The target is the cysteine-rich KTR protein of Lachnoanaerobaculum, possibly just one domain of it. The binding site takes in short strands, the loop joining them, a helix and part of the C-terminal tail.

Target sequence: MERKEENKIYSMPLLKNIGLQAVGKKGWKLTQCPVCGCKCFETPQARVLRDLKYVGMCTECMLRKRFCNKGVSNAN

The binder is an antibody Fv, with its heavy and light chains each numbered sequentially.

Starting design: VH: QVQLVQSGAEVKKPGSSVKVSCKASGYTFRDHGIHWVRQAPGQGLEWIGWISLKYGMLEYNEKFKGKATITADESTNTAYMELSSLRSEDTAVYYCARQYTGFILDYWGQGTLVTVSS VL: DIQMTQSPSTLSASVGDRVTITCRSSQSLLLSDGISSLEWYQQKPGKAPKLLIYKASNLQSGVPARFSGSGSGTEFTLTISSLQPDDFATYYCFQGSDRPATFGQGTKVEVK

Predicted structure:
């Protein structure tokens, strides 16, 4: 398992977990997770990583990807 | 060229089950999610759920939890949806669709008619 | 759940007509930078749906330029600038940013 893949991803907090009060927070951009489509926030730190061509996803998708990368079984 | 080819039409009795297949070609199967959408006769489209092998995602519309089971087999580039305890209101055309980024569904299978009759 | 309501349910039109279909969402689909998470699909009888427009206003590759999408937040419009014979179909709006993902009930565009 290449460690390079884990180092080239970043997470975005989900709207459903953070709440509506984060809408309009300076520097936070409400977007859609490219993996699952759910509303999440691109923070200023996440934007730097996106500009460096890191792959972004919401926190829930990142947790599931790490779970798969630790040898969770094949398809199905 | 991206193509999704579904299994043929099925006629089933109430209480039985059916497993619809969706064979993908023209792209790297694990890199894109597969969604399932149903359309009852003369009705609109209804999202059932989706699976992603790359991200370990399996998610259902609450309405279909316990009714539908979605799986995928990377070795055959095929997604499946099984419907259990069939009732007449499960009669519909069932589509699979490929996910592009987000929840954009860019390619669709031809549909599989499942008819449940007593 | 987000309800997607289309109007009209059925629309009779002739080739060459300008056709306008409206979709309203029960909650905002607005993202930052004025982008909204709304798709339009076309479905002909006996065929699978086909993606036309994504994120409210972006034309999918291979879709004729007579199709356009507009609107933001809760109210969206699909426009066909000059209806062609190939455009008689049912059109669905869709949102996938909130669970469950939902389609509008559809708008059938039929020959006058």
């Amino acid at each position: 398992m290449e460690r390079k893949e884990e180092n080239k991803i970043y997470s975005m907090p989900l709207l459903k977990n953070i709440g509506l009060q984060a809408v309009g927070k300076k520097g936070w951009k409400l977007t859609q997770c490219p993996v699952c489509g759910c509303k999440c926030f691109e923070t200023p730190q996440a934007r730097v990583l996106r500009d460096l061509k890191y792959v972004g996803m919401c926190t829930e998708c990142m947790l599931r990807k790490r779970f798969c990368n630790k040898g969770v079984s094949n398809a199905n | 060229q991206v193509q999704l080819v579904q299994s043929g039409a099925e006629v089933k009795k109430p209480g039985s089950s059916v497993k619809v297949s969706c064979k993908a070609s023209g792209y790297t199967f694990r890199d894109h999610g597969i969604h399932w959408v149903r359309q009852a006769p003369g009705q609109g489209l209804e999202w059932i759920g989706w699976i992603s092998l790359k991200y370990g995602m399996l998610e259902y519309n609450e309405k279909f939890k316990g009714k539908a089971t979605i799986t995928a087999d990377e070795s055959t580039n095929t997604a499946y949806m099984e419907l259990s305890s069939l009732r007449s209101e499960d009669t519909a055309v069932y589509y699979c669709a490929r996910q592009y980024t987000g929840f954009i569904l860019d390619y669709w299978g031809q549909g599989t008619l499942v008819t449940v009759s007593s | 759940d987000i309800q997607m309501t289309q109007s009209p349910s059925t629309l009779s039109a002739s080739v060459g007509d300008r056709v306008t279909i409206t979709c309203r969402s029960s909650q905002s689909l607005l993202l930052s930078d004025g982008i909204s998470s709304l798709e339009w699909y076309q479905q002909k009888p006996g065929k699978a749906p086909k993606l036309l427009i994504y994120k409210a206003s972006n034309l999918q590759s291979g879709v004729p330029a007579r199709f356009s999408g507009s609107g933001s937040g809760t109210e969206f419009t699909l426009t066909i600038s000059s209806l062609q014979p190939d455009d008689f179909a049912t059109y669905y709006c869709f949102q996938g940013s909130d669970r469950p993902a939902t389609f509008g009930q559809g708008t059938k565009v039929e020959v006058k």

Every structure here is computed, and every outcome reflects a prediction rather than a measured affinity. Binder residues are marked heavy or light; all others belong to the target.

## Round 1: light 31

Swapping light leucine 31 to threonine decreases predicted affinity. The leucine rests against target Leu30 and Thr31, while the variant cannot be placed reliably on the target. A shorter, more polar side chain probably covers this patch poorly. The starting design remains the running best.

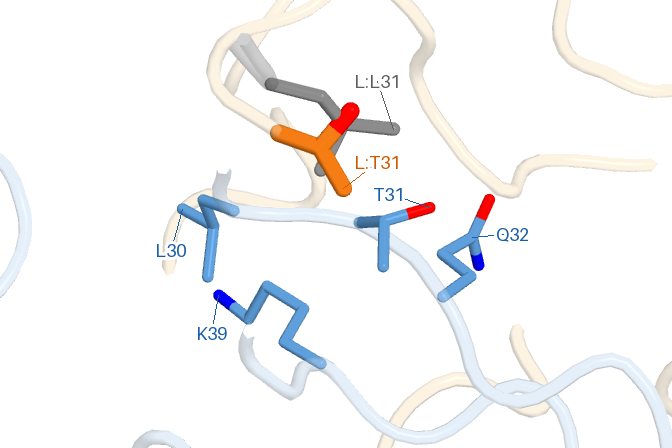
Light leucine 31 to threonine near target Leu30, Thr31, Gln32 and Lys39, with the old side chain gray, the new one orange and the target blue. Throughout, dashed lines are the polar contacts of just the one model drawn; the text goes by what most predictions agree on, which may be fewer bonds.

## Round 2: light 32

For light serine 32 to alanine, the prediction is essentially no change in affinity. Alanine loses the hydroxyl's hydrogen bond to the target Leu30 backbone, but keeps the main-chain bond to Leu30 and still touches it and Lys29. The hydroxyl seems dispensable, and the running best stands.

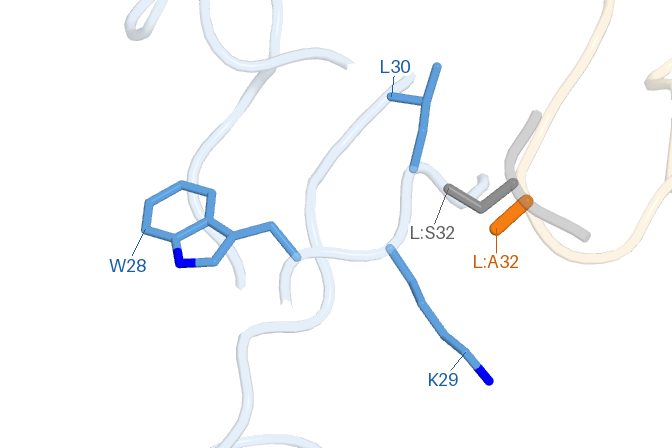
Light serine 32 to alanine beside target Trp28, Lys29 and Leu30.

## Round 3: heavy 56

With heavy glycine 56 to tryptophan, the modelled grip loosens. A backbone hydrogen bond to target Arg64 gives way to contact with Cys68. The bulky ring may disturb a loop shape that glycine adopts easily, and the swap is dropped.

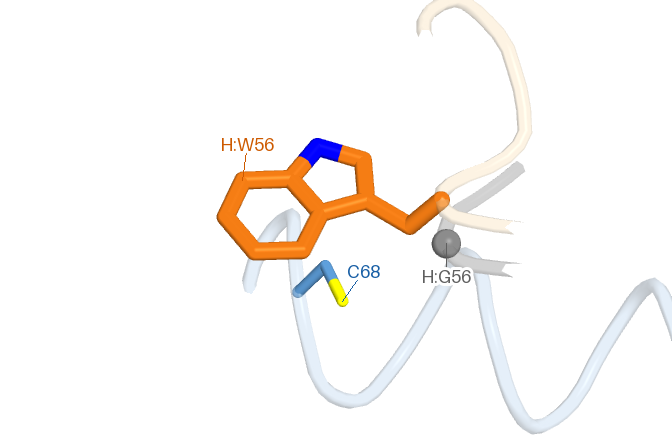
Heavy glycine 56 to tryptophan beside target Cys68.

## Round 4: light 96

Changing light glycine 96 to alanine lowers predicted affinity. Either residue only grazes target Gln32, Cys36 and Gly37. Elsewhere, light Asp98 loses its salt bridge to target Lys39, and heavy Gly56 its bond to Arg64, so the methyl group may act indirectly. Glycine stays.

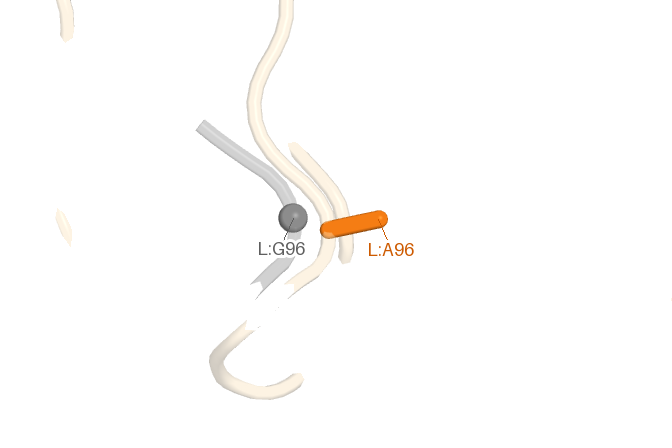
Light glycine 96 to alanine, with no target residue close enough to draw.

## Round 5: light 28

For light serine 28 to isoleucine, the predicted outcome is a loss of affinity. Both residues hydrogen-bond to target Lys39 through their backbone, so the contacts do not explain the result. Serine stays.

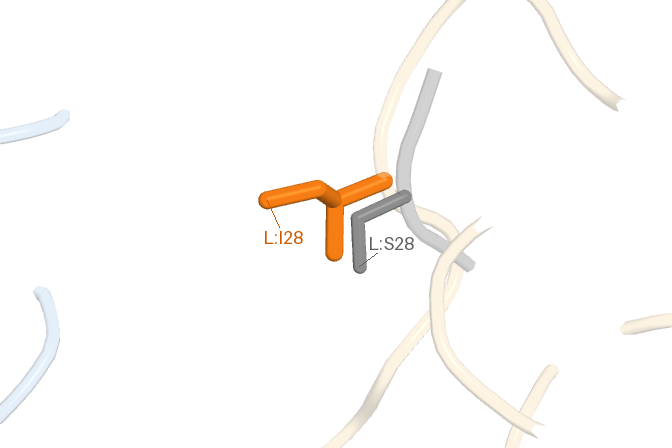
Light serine 28 to isoleucine, with no target residue within drawing range.

## Round 6: heavy 99 and 101

With heavy glutamine 99 to lysine and heavy threonine 101 to isoleucine together, the modelled grip tightens. The glutamine bonded to the target Val35 backbone; lysine bonds to the backbones of both Pro34 and Val35 and lies against Val35. Isoleucine settles against Pro34, which threonine only brushed.

Nearby, heavy Phe103 gains contact with target Gly37 and light Arg99 with Cys38, although heavy Gly56 lets go of Arg64. An ammonium group suits backbone carbonyls and a nonpolar branch suits a proline ring, but this round cannot divide the credit. Both swaps enter the running best.

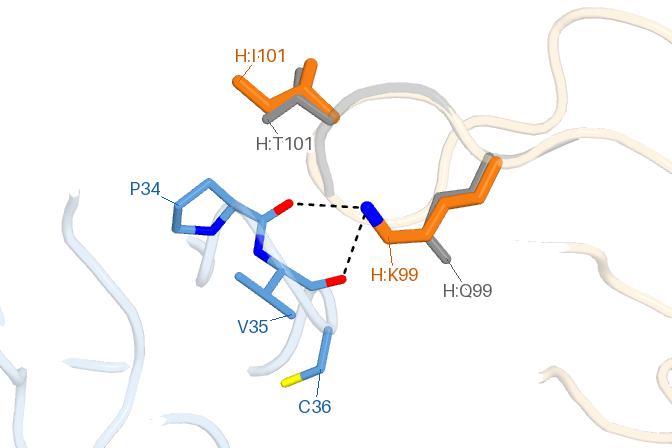
Heavy glutamine 99 to lysine and heavy threonine 101 to isoleucine beside target Pro34, Val35 and Cys36.

## Round 7: light 37

Swapping light serine 37 to glutamate sharply decreases predicted affinity. The serine sits at the edge of contact with target Gln32, and the variant yields no dependable binding arrangement. There may be too little room for a longer, charged side chain. The swap is discarded.

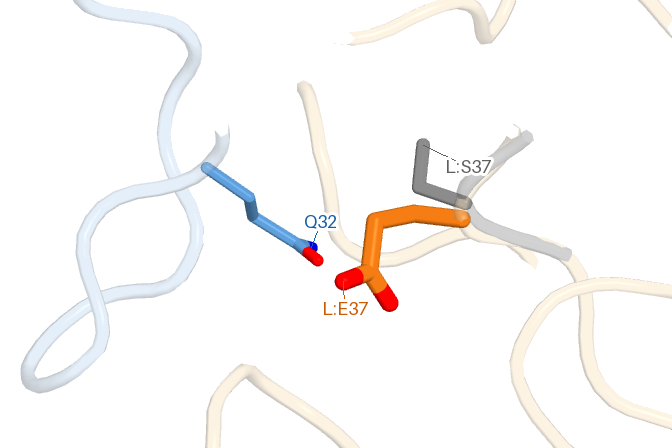
Light serine 37 to glutamate near target Gln32, with the variant laid onto the earlier design's pose.

## Round 8: heavy 57

For heavy methionine 57 to leucine, the prediction is a gain of affinity. Leucine keeps methionine's contacts with target Cys61 and Arg64 and adds Lys65. Heavy Tyr55 also gains a main-chain bond with target Arg66, and light Ser97 meets Gln32. The branched side chain plausibly fits better against the helix and the nonpolar stems of its basic residues. Leucine joins the running best.

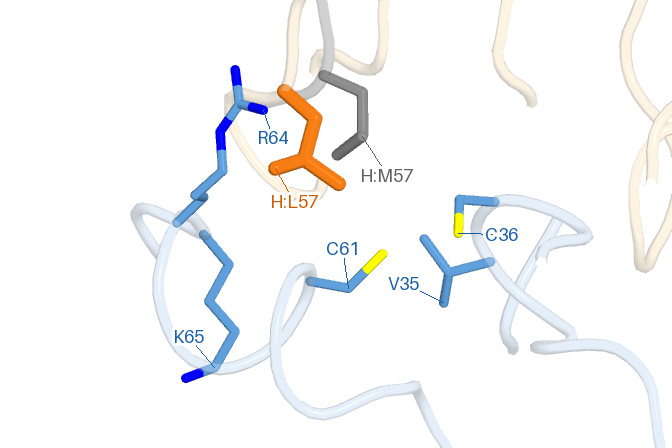
Heavy methionine 57 to leucine among target Val35, Cys36, Cys61, Arg64 and Lys65.

## Round 9: light 32

With light serine 32 to aspartate, the modelled grip neither tightens nor loosens appreciably. Aspartate reproduces serine's contacts with target Lys29 and Leu30 without forming a salt bridge, while light Ser97 slips away from Gln32. As with alanine, the main chain appears to matter most. Serine is retained.

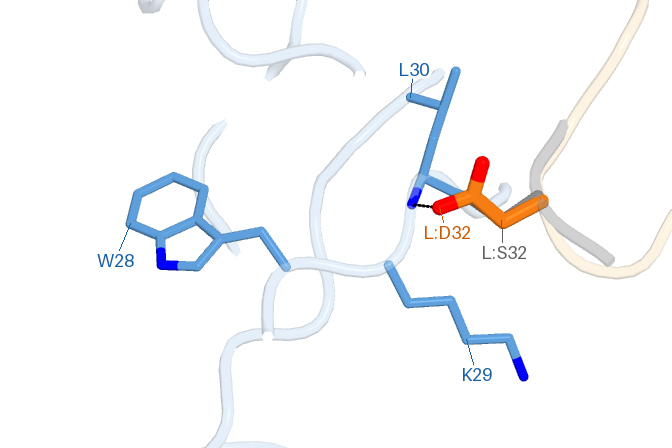
Light serine 32 to aspartate beside target Trp28, Lys29 and Leu30.

## Round 10: heavy 102

Changing heavy glycine 102 to arginine reduces predicted affinity. Arginine keeps the main-chain bond with target Pro34, hydrogen-bonds to Gln32 and presses against Gln32, Pro34 and Gly37. However, the pose shifts. Heavy Glu59 gains a salt bridge to target Arg64, but heavy His32 and Gly33 lose Asn76, and heavy Lys54 loses Ser73. The new contacts apparently do not repay the loss of the tail, so glycine stays.

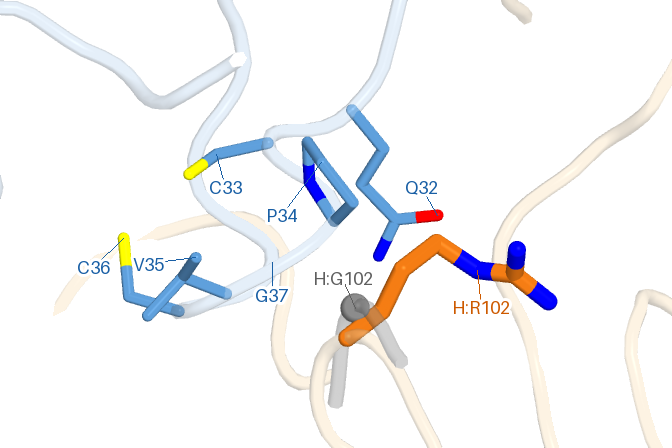
Heavy glycine 102 to arginine beside the target stretch from Gln32 to Gly37.

## Round 11: heavy 55 and light 29

For heavy tyrosine 55 to alanine with light leucine 29 to tyrosine, the predicted outcome is a large loss of affinity. Heavy Tyr55 lay against target Val35, Met57, Val72 and Ala75 and bonded to the backbones of Arg66 and Asn74; light Leu29 hardly reached Lys39. The variant has no trustworthy pose. Removing the well-surrounded ring is a plausible cause, but the added light-chain bulk could also contribute. Neither swap is kept.

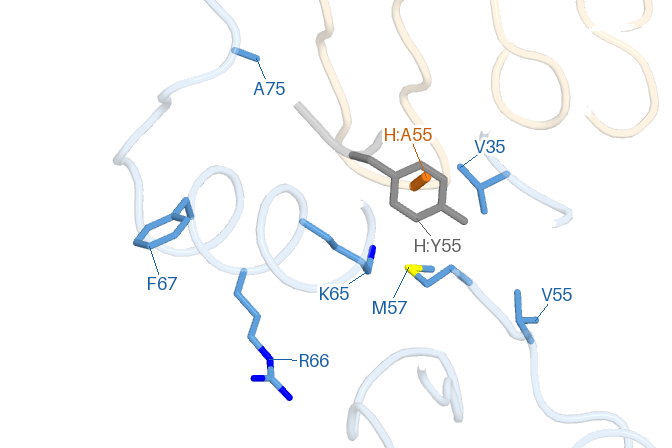
Heavy tyrosine 55 to alanine among target residues including Val35, Met57, Arg66 and Ala75.

## Round 12: heavy 99

With heavy lysine 99 to glutamine, the modelled grip loosens greatly. In the running best, lysine bonds to the backbones of target Pro34, Val35, Ala75 and Asn76. Glutamine retains only the Val35 bond, and the heavy-chain contacts from His32 and Gly33 to target Asn76 and from Lys54 to Ser73 vanish.

Since heavy Ile101 is still present, this reversal isolates the lysine's value in the current design. It seems to tie the target's loop and tail together, and it stays.

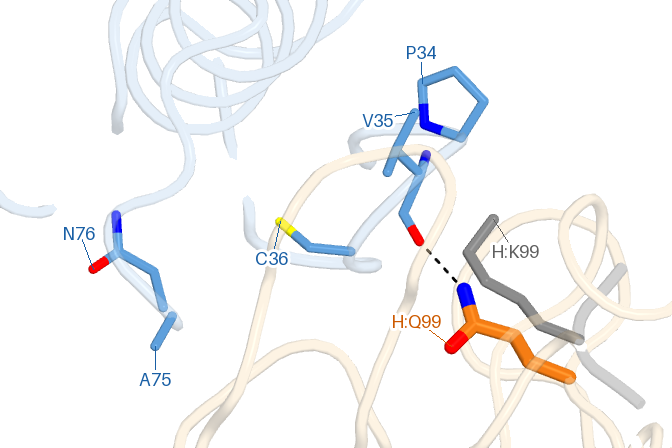
Heavy lysine 99 to glutamine near target Pro34, Val35, Cys36, Ala75 and Asn76.

## Round 13: heavy 32

Swapping heavy histidine 32 to asparagine leaves predicted affinity about the same. Asparagine only skims target Asn76, where histidine made firm contact. Heavy Tyr55 loses target Val72 and heavy Ile101 its bond to Asn76, while heavy Lys54 gains a bond to Asn74 and light Ser97 to Lys39. These changes may roughly cancel. Histidine is retained.

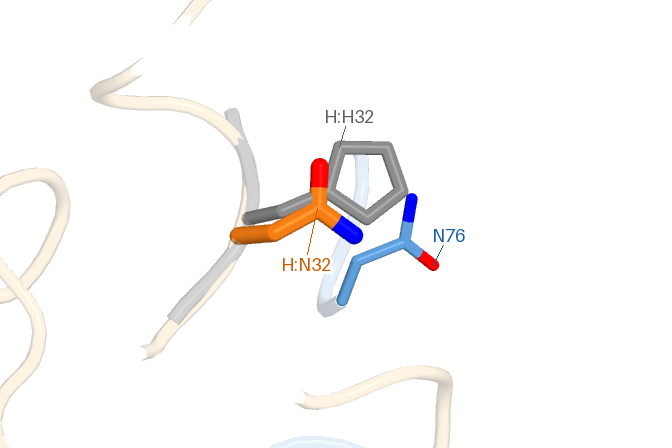
Heavy histidine 32 to asparagine beside target Asn76.

## Round 14: heavy 31 and light 28

For heavy aspartate 31 to asparagine with light serine 28 to phenylalanine, the prediction is a steep loss of affinity. The aspartate's faint contact with target Asn74 and Asn76 disappears, while phenylalanine preserves the backbone bond to Lys39. Light Ser97 and Asp98 gain contact with target Lys39, but the heavy chain again loses bonds to Ser73 and Asn76.

Removing a negative charge could hurt against this basic target, and a larger nonpolar residue at light 28 fared poorly before. The effects cannot be separated, and both swaps are dropped.

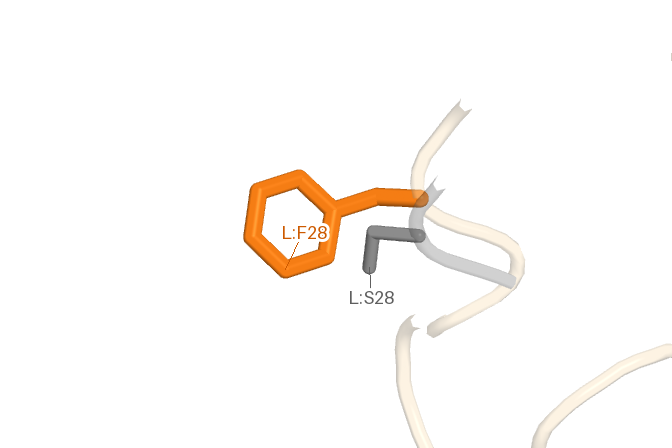
Light serine 28 to phenylalanine, with no target residue near enough to show.

## Round 15: heavy 55

With heavy tyrosine 55 to phenylalanine, the modelled grip tightens. The ring still meets target Val35, Met57 and Ala75, and the main-chain bond with Arg66 survives. Contact with target Val72 and the bond to the Asn74 backbone pass to heavy Lys54, which releases Ser73. This largely nonpolar pocket seems to suit a ring without a hydroxyl. The swap is carried forward.

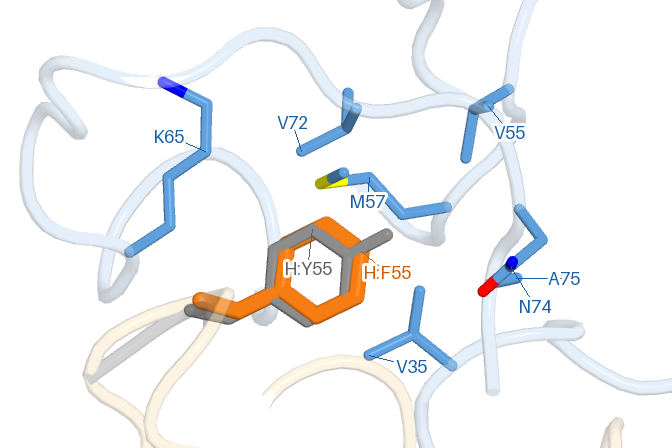
Heavy tyrosine 55 to phenylalanine among target residues including Val35, Met57, Val72, Asn74 and Ala75.

## The resulting design

The best design overall carries heavy Phe55, Leu57, Lys99 and Ile101, with the light chain unchanged. It is predicted to bind far better than the start, and its modelled interface is confident.

Final design: VH: QVQLVQSGAEVKKPGSSVKVSCKASGYTFRDHGIHWVRQAPGQGLEWIGWISLKFGLLEYNEKFKGKATITADESTNTAYMELSSLRSEDTAVYYCARKYIGFILDYWGQGTLVTVSS VL: DIQMTQSPSTLSASVGDRVTITCRSSQSLLLSDGISSLEWYQQKPGKAPKLLIYKASNLQSGVPARFSGSGSGTEFTLTISSLQPDDFATYYCFQGSDRPATFGQGTKVEVK

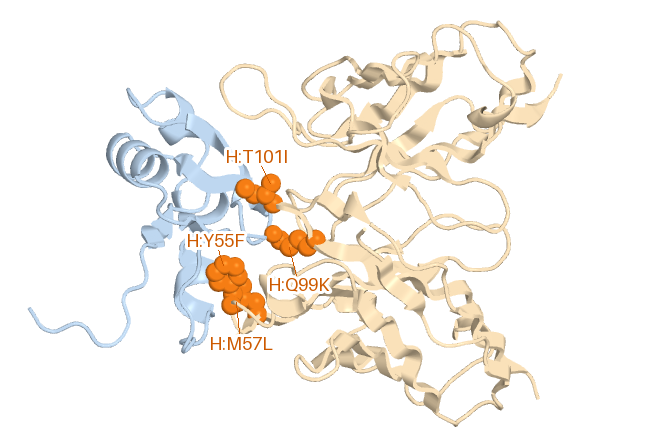
The whole final complex, with the target pale blue, the binder pale orange and the side chains that differ from the start as orange spheres.

## What this target wants

The predictions favor a heavy chain that holds the target's Pro34–Cys36 loop and its tail together. That calls for lysine at heavy 99 to engage backbone carbonyls, phenylalanine at heavy 55 against target Val35, Met57 and Ala75, and leucine at heavy 57 against the helix. Isoleucine at heavy 101 fits target Pro34, though it was never tested alone.

On the light chain, they favor leucine at 31 against target Leu30 and Thr31. Light Asp33 and Asp98 pair with target Lys29 and Lys39, although neither was varied. Light 32 tolerates alanine or aspartate, and heavy 32 tolerates asparagine.

The predictions also favor keeping glycine at heavy 56, heavy 102 and light 96, and serine at light 28 and 37. Avoid adding bulk at these positions, and be wary of new contacts that come at the expense of the target's tail.